The target is the FeS cluster biogenesis domain-containing protein from Priestia koreensis.

Target sequence: MMKVTERAANYVQALHQELGEEGFLRIRIKSECCNQYQYSFSLALSPQDGDVTEEISGITVLVNQADWRYMKDIKVDVVDGEFIVHNPHPLLSL

Starting binder: SSMSSKERLLEIIDFAMSVYEEEGLEEAYSQLKIAREEVLSKDDIKAAIRRIAKRAFADKGPLKPPNGKPKSAIDILKELASILREVREAENQ

In silico complex, binder last:
């Protein structure tokens, strides 16, 4: 089950409120590096076809269905304005 | 001593225009160009920020300049929100 810390949810909600837009946190797998996934984050205005939509800690998270299998158990945090992801199922590319 | 809100906004716009021109993202580039005119010709910083937050940076991956570090679009949106707050506070002084 995906988790979003209260710090991360508050950060995202504050950003949406400042910009005057209701929106979504989109998370993508950017690449594989050093036996780990690399993640990217964006603010989306709407879901796209093929999105998995998750309501977590008062925010809505979007993940492409093709990536969901690898991301369904991640924990998302924000520390010092930076997103931090913990994935209990790290990719080990040997 | 520090850069004005207008100067910081123009720096963001010019950075993103150069990246999106190189990547061929014509619609986002066009919205940045319009926002640049809103800042320079109309001094309408709030309208420019709202335009580009929605039409240039929402739902975008990182901006990758050819000779520099990538910058995430969400970090840019954070910076835009900070500028918008400063402008609103200055109007209430």
């Amino acid at each position: 089950m995906m988790k979003v810390t209260e710090r991360a949810a508050n950060y995202v909600q504050a950003l949406h409120q400042e910009l005057g837009e209701e929106g979504f946190l989109r998370i993508r797998i950017k690449s594989e590096c050093c036996n780990q996934y690399q993640y990217s984050f964006s603010l989306a205005l709407s879901p796209q076809d093929g999105d998995v939509t998750e309501e977590i800690s008062g925010i809505t998270v979007l993940v492409n269905q093709a990536d969901w299998r690898y991301m369904k158990d991640i924990k998302v945090d924000v520390v010092d304005g930076e997103f931090i992801v913990h994935n209990p199922h790290p990719l080990l590319s040997l | 001593s520090s850069m004005s809100s207008k100067e910081r906004l123009l720096e963001i716009i010019d950075f993103a225009m150069s990246v999106y021109e190189e990547e061929g993202l014509e619609e986002a580039y066009s919205q940045l160009k319009i926002a640049r005119e809103e800042v320079l010709s109309k001094d309408d910083i709030k309208a420019a920020i709202r335009r580009i937050a929605k039409r240039a940076f929402a739902d975008k991956g990182p901006l990758k300049p050819p000779n520099g570090k990538p910058k995430s679009a969400i970090d840019i949106l954070k910076e835009l929100a900070s500028i918008l707050r400063e402008v609103r506070e200055a109007e209430n002084q």

All structures and binding effects described here are computed, not measured.

## Trial 1: position 80

L to H at position 80 ranks far worse than the starting binder, which remains the parent, the best design so far. The binder's L80, in helix 4, only grazes target L19, yet the variant has no reliable pose. So slight a contact hardly explains this; perhaps a polar ring disturbs the binder's own packing.

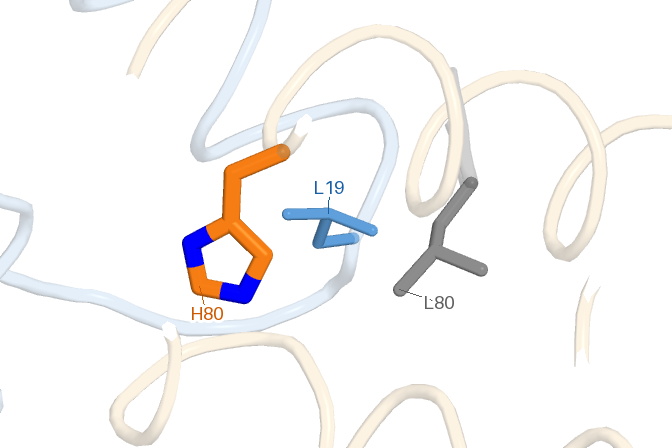
L to H at position 80, overlaid on the parent's pose near target L19, with the old side chain gray, the new one orange and target residues blue. The close-ups each come from a single predicted structure, whose polar contacts are dashed; some don't hold up in repeat predictions, and the text doesn't count them.

## Trial 2: position 81

With A to D at position 81, the modelled interface deteriorates sharply. The parent's A81, also in helix 4, rests against target E18 and L19, while the variant cannot be placed with confidence. Aspartate would put a negative charge beside both a glutamate and a leucine, probably a poor match for either.

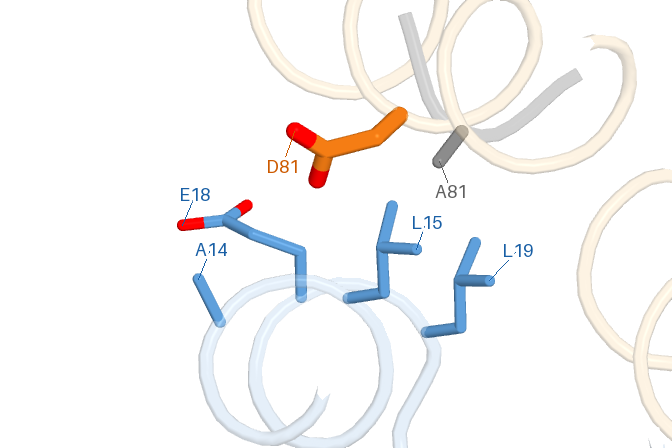
A to D at position 81, with target A14, L15, E18 and L19.

## Trial 3: positions 50 and 59

R to S at position 50 and D to Y at position 59 together come out far behind in the prediction, with no dependable pose. The binder's R50, in helix 3, hydrogen-bonds to the backbone of target L19. Its loop residue D59 forms a salt bridge with target R26, pairs backbone to backbone with L43 and touches A44. Serine is much shorter than arginine and tyrosine lacks the charge, so either could be responsible.

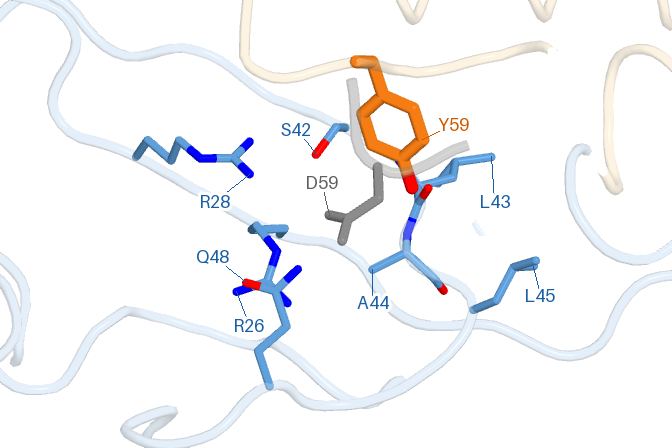
D to Y at position 59, overlaid on the parent's pose, with target R26, R28, S42 to L45 and Q48.

## Trial 4: positions 81 and 85

A to G at position 81, with R to Q at position 85, is predicted to be very harmful. No trustworthy pose emerges. Glycine removes the methyl group that meets target E18 and L19 and tends to loosen a helix, while glutamine cannot reproduce the salt bridge from binder R85 to target E18. The two effects cannot be separated.

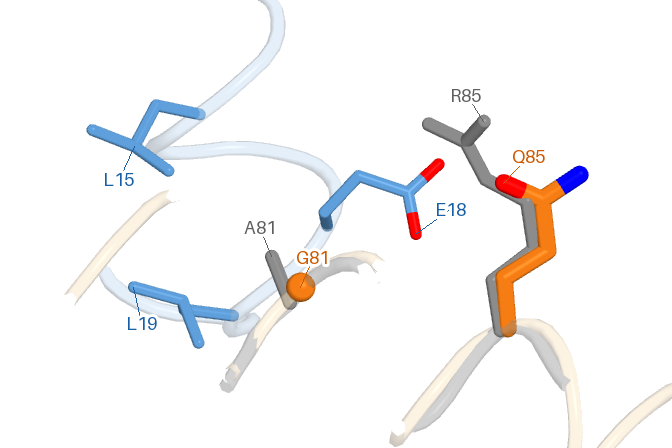
A to G at position 81 and R to Q at position 85, overlaid on the parent's pose, with target L15, E18 and L19.

## Trial 5: positions 62 and 74

The variant with P to I at position 62 and I to R at position 74 ranks much worse, and its placement is uncertain. The binder's loop residue P62 has no stable target contact, but I74, in helix 4, lies against target L15 and F83. A charge on that hydrophobic patch is the likelier problem, although losing proline could also alter the loop.

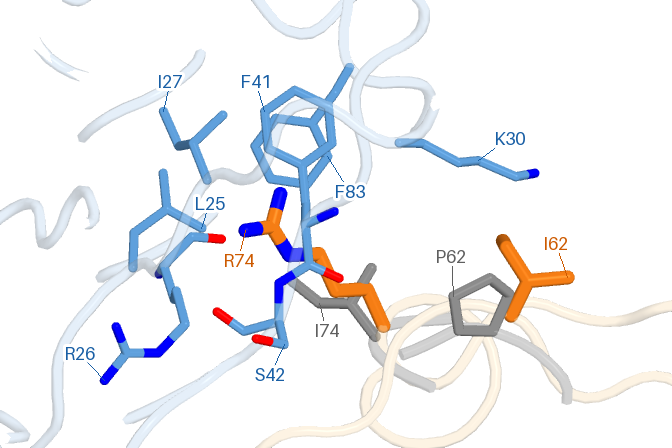
I to R at position 74 and P to I at position 62, overlaid on the parent's pose, with target L25, R26, I27, K30, F41, S42 and F83.

## Trial 6: positions 77 and 84

L to T at position 77 and L to V at position 84 make the modelled interface deteriorate badly, leaving no convincing pose. The binder's L77 sits against target L19 and L43, whereas L84 only brushes E18. Threonine probably covers those leucines poorly, and both new residues are β-branched, which may unsettle helix 4.

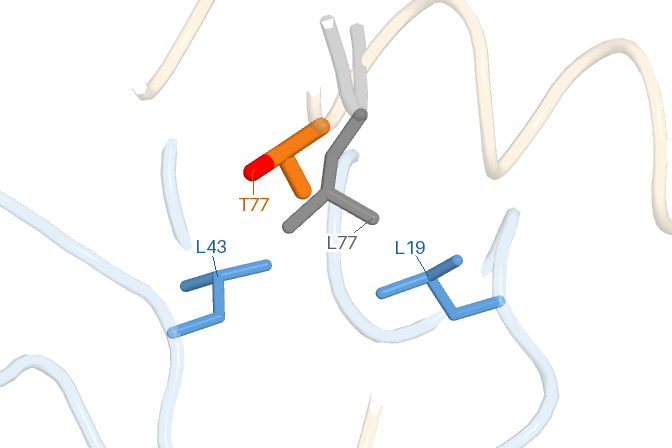
L to T at position 77, with target L19 and L43.

## Trial 7: positions 50 and 78

Combining R to D at position 50 with K to L at position 78 puts the design far behind in the prediction. It finds no reliable pose. Aspartate cannot donate the hydrogen bond that binder R50 gives to the backbone of target L19, and leucine changes the side chain lying against target Y11. Either might matter; the starting binder remains the parent.

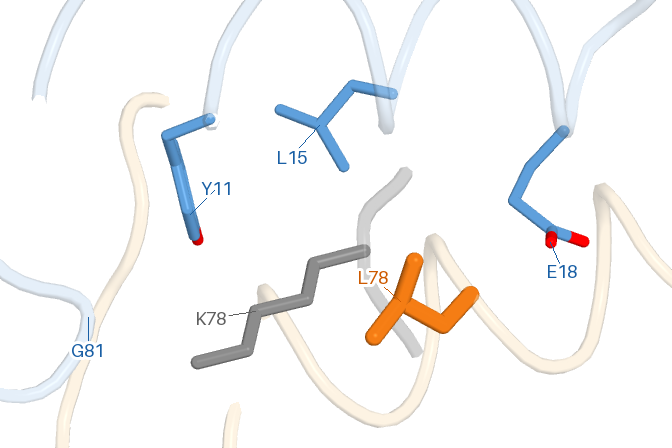
K to L at position 78, with target Y11, L15, E18 and G81.

## Trial 8: positions 50 and 52

With R to Y at position 50 and I to M at position 52, the modelled interface improves, and this becomes the parent. The binder's Y50 trades the hydrogen bond to target L19 for packing against that residue, a natural role for an aromatic ring. Binder position 52, also in helix 3, has no lasting target contact before or after, so tyrosine is the more plausible contributor, though it is not tested alone.

Elsewhere, binder D59 gains packing with target R26 and a hydrogen bond to S42, while binder I74 leaves target L15 and picks up S42.

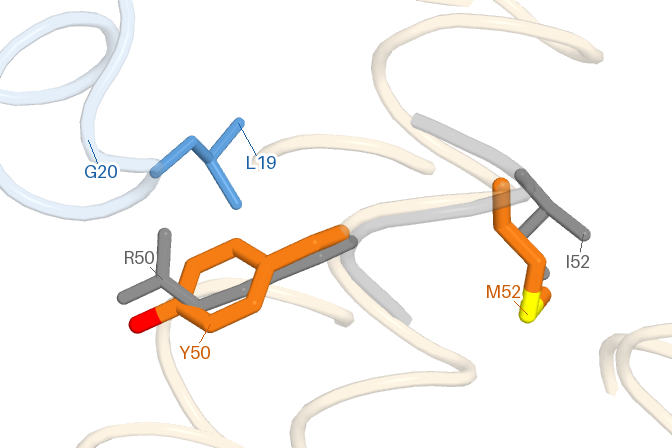
R to Y at position 50 and I to M at position 52, with target L19 and G20.

## Trial 9: position 80

L to F at position 80 is predicted to be strongly harmful, and no pose is well supported. Phenylalanine keeps the hydrophobicity of a binder residue that scarcely reaches target L19, so polarity alone cannot account for both this result and the one with histidine. The site may simply lack room for a ring.

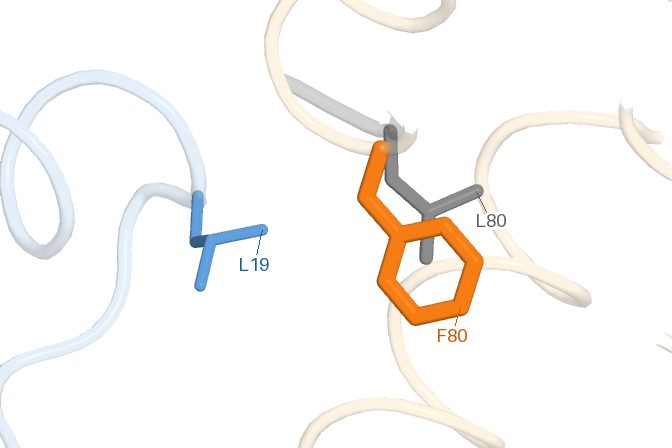
L to F at position 80, with target L19.

## Trial 10: positions 58 and 62

A to S at position 58, together with P to E at position 62, comes out far ahead in the prediction, and both are carried forward. The binder's S58 keeps alanine's packing against target L45 and adds a hydrogen bond to its backbone. Binder E62 forms a salt bridge with target K30, where proline had no regular partner. Both additions to the loop suit their neighbours chemically, and the credit cannot be divided.

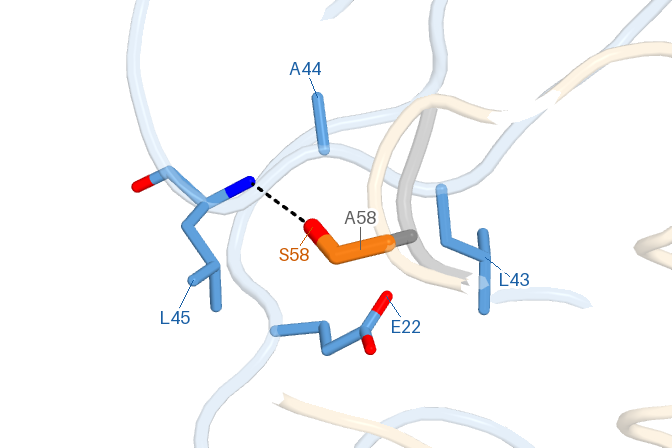
A to S at position 58, with target E22, L43, A44 and L45.

## Trial 11: positions 57 and 77

F to K at position 57 with L to Y at position 77 ranks far worse, without a credible pose. The binder's loop residue F57 has only a glancing contact with target L43, but may support the fold. Tyrosine could crowd the space that binder L77 fills against target L19 and L43. As with threonine, the accompanying substitution prevents a firm conclusion about position 77.

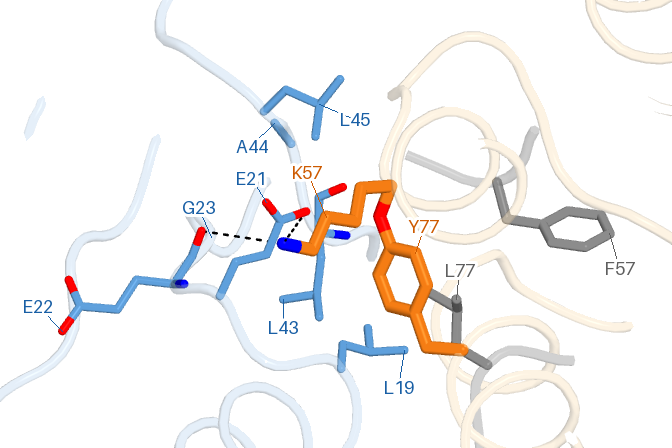
L to Y at position 77 and F to K at position 57, with target L19, E21, E22, G23 and L43 to L45.

## Trial 12: position 54

K to R at position 54 is predicted to be helpful and joins the parent. In helix 3, the binder's R54 retains lysine's packing against target L45 and adds a hydrogen bond to the backbone of target G20. The charge is unchanged, so the benefit probably comes from the reach and geometry of the guanidinium group.

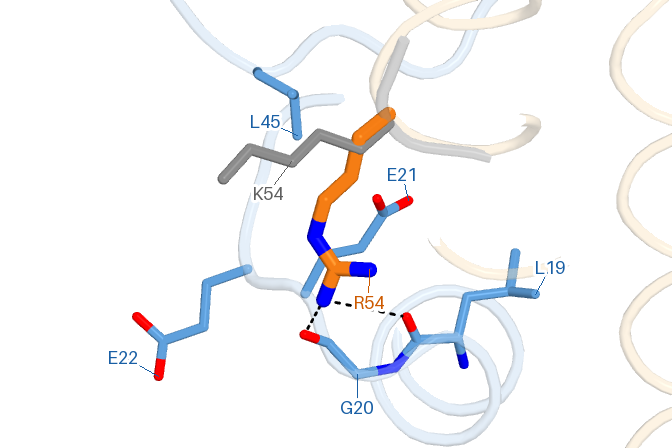
K to R at position 54, with target L19 to E22 and L45.

## Trial 13: position 59

After D to N at position 59, the modelled interface deteriorates greatly. The parent's D59 now forms salt bridges with target R26 and R28, hydrogen-bonds to Q48, pairs with the L43 backbone and lies against R26 and A44. Asparagine keeps the backbone pairing and the A44 contact and hydrogen-bonds to R26, but loses the salt bridges and the Q48 bond. Since its shape is nearly the same, the missing charge is the likely cause.

Farther away, binder D75 comes close to the like-charged target E82, while binder K78 gains packing with target Y11 and a hydrogen bond to the target's G81 backbone.

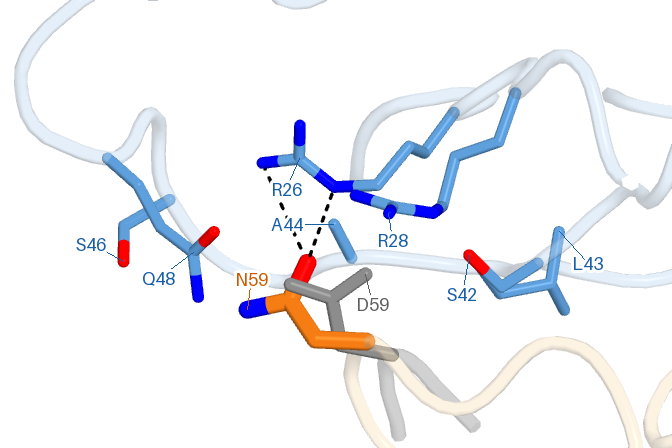
D to N at position 59, with target R26, R28, S42, L43, A44, S46 and Q48.

## Trial 14: positions 59 and 80

D to V at position 59 plus L to F at position 80 falls far behind in the prediction, with no secure placement. Valine offers no charge to target R26 and R28. However, binder F80 alone was enough to lose the pose in an earlier parent, so this says little about valine itself.

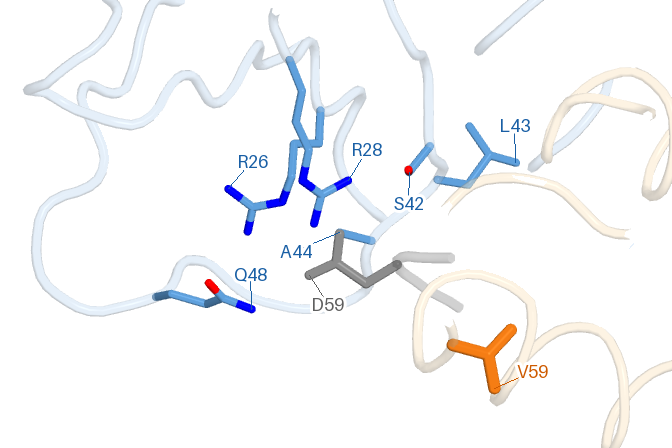
D to V at position 59, overlaid on the parent's pose, with target R26, R28, S42, L43, A44 and Q48.

## Trial 15: positions 50 and 60

Y to V at position 50 and K to L at position 60 rank worse, and neither is kept. The binder's V50 no longer holds contact with target L19, presumably because it is too short. In the loop, binder K60 had a backbone hydrogen bond to target S42, whereas L60 merely skims F41 and S42. Either loss could outweigh the hydrogen bond that binder R88 gains with the backbone of target E18.

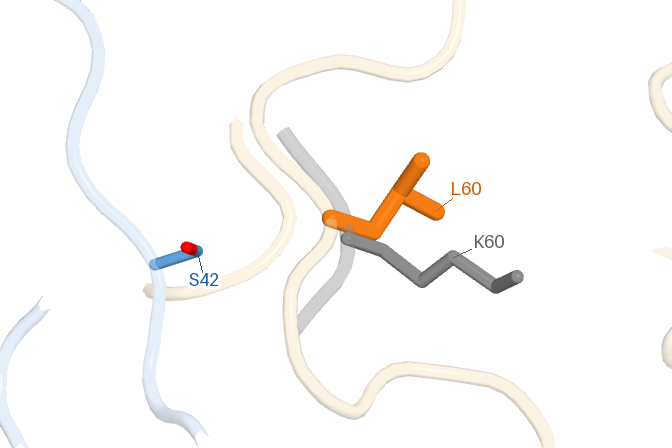
K to L at position 60, with target S42.

## Trial 16: positions 59 and 62

D to R at position 59 with E to G at position 62 is predicted to be severely harmful, and the pose becomes unreliable. Arginine would put a positive charge opposite target R26 and R28, while glycine gives up the salt bridge to target K30. Together they probably destroy the loop's charge complementarity with this basic surface.

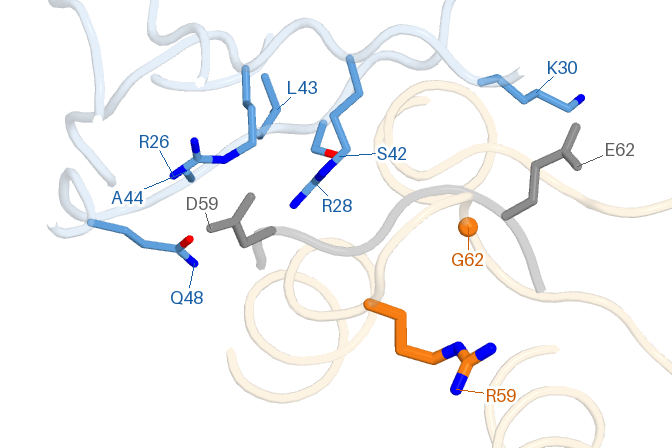
D to R at position 59 and E to G at position 62, with target R26, R28, K30, S42, L43, A44 and Q48.

## Trial 17: positions 59 and 88

The design with D to E at position 59 and R to L at position 88 ranks far worse. Binder E59 keeps the charge but replaces aspartate's whole network with a backbone hydrogen bond to target R28. Binder S58 also loses its bond to the target L45 backbone, though binder K78 gains packing with target Y11. Leucine at binder position 88 forfeits only a marginal contact with target E18, so glutamate's extra length is the likelier cause, though it is not isolated.

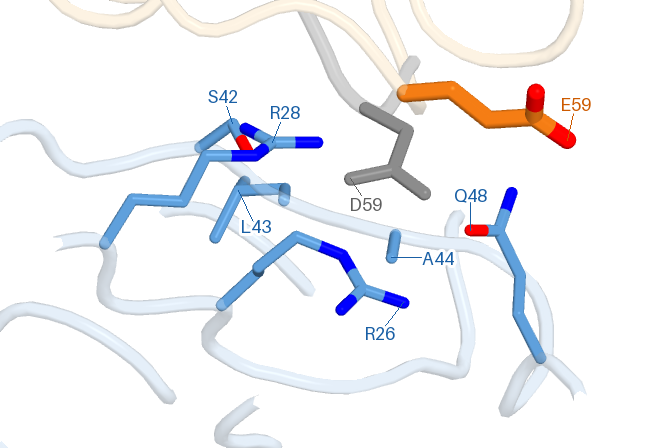
D to E at position 59, with target R26, R28, S42, L43, A44 and Q48.

## What the target wants

The best design is the parent from trial 12, which ranks far better than the start and has a confidently predicted interface. It carries R to Y at position 50, I to M at 52, K to R at 54, A to S at 58 and P to E at 62.

Final binder: SSMSSKERLLEIIDFAMSVYEEEGLEEAYSQLKIAREEVLSKDDIKAAIYRMARRAFSDKGELKPPNGKPKSAIDILKELASILREVREAENQ

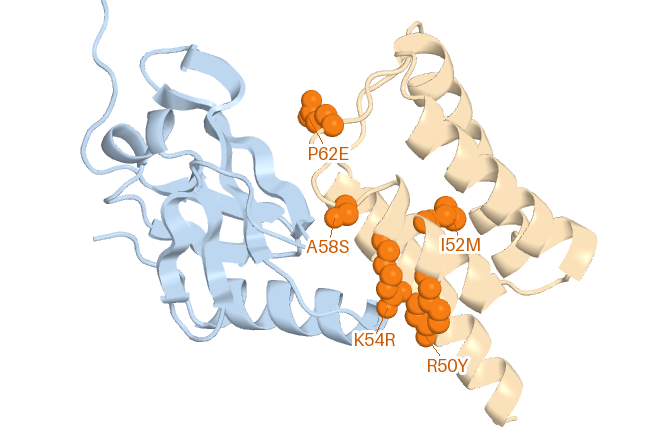
The final complex, with the target pale blue, the binder pale orange and side chains that differ from the start as orange spheres.

The predictions favor an acidic binder loop facing the target's basic strands. Aspartate at position 59, meeting target R26 and R28, appears to need both its charge and its short length. Binder E62 pairs with target K30, while binder S58 and the K60 backbone hydrogen-bond to target L45 and S42.

They also favor well-fitted packing around target L19, supplied by binder Y50, A53, L77 and A81, with binder I74 covering target F41, S42, L43 and F83. At the edges, binder R54 reaches the target G20 backbone and binder R85 pairs with target E18.

The clearest things to avoid, by these predictions, are neutralizing binder position 59, placing an acid at 81 and putting a ring at 80, even though that position hardly meets the target. Paired substitutions also argue, less firmly, against a charge at 74, a short side chain at 50 and replacing leucine at 77.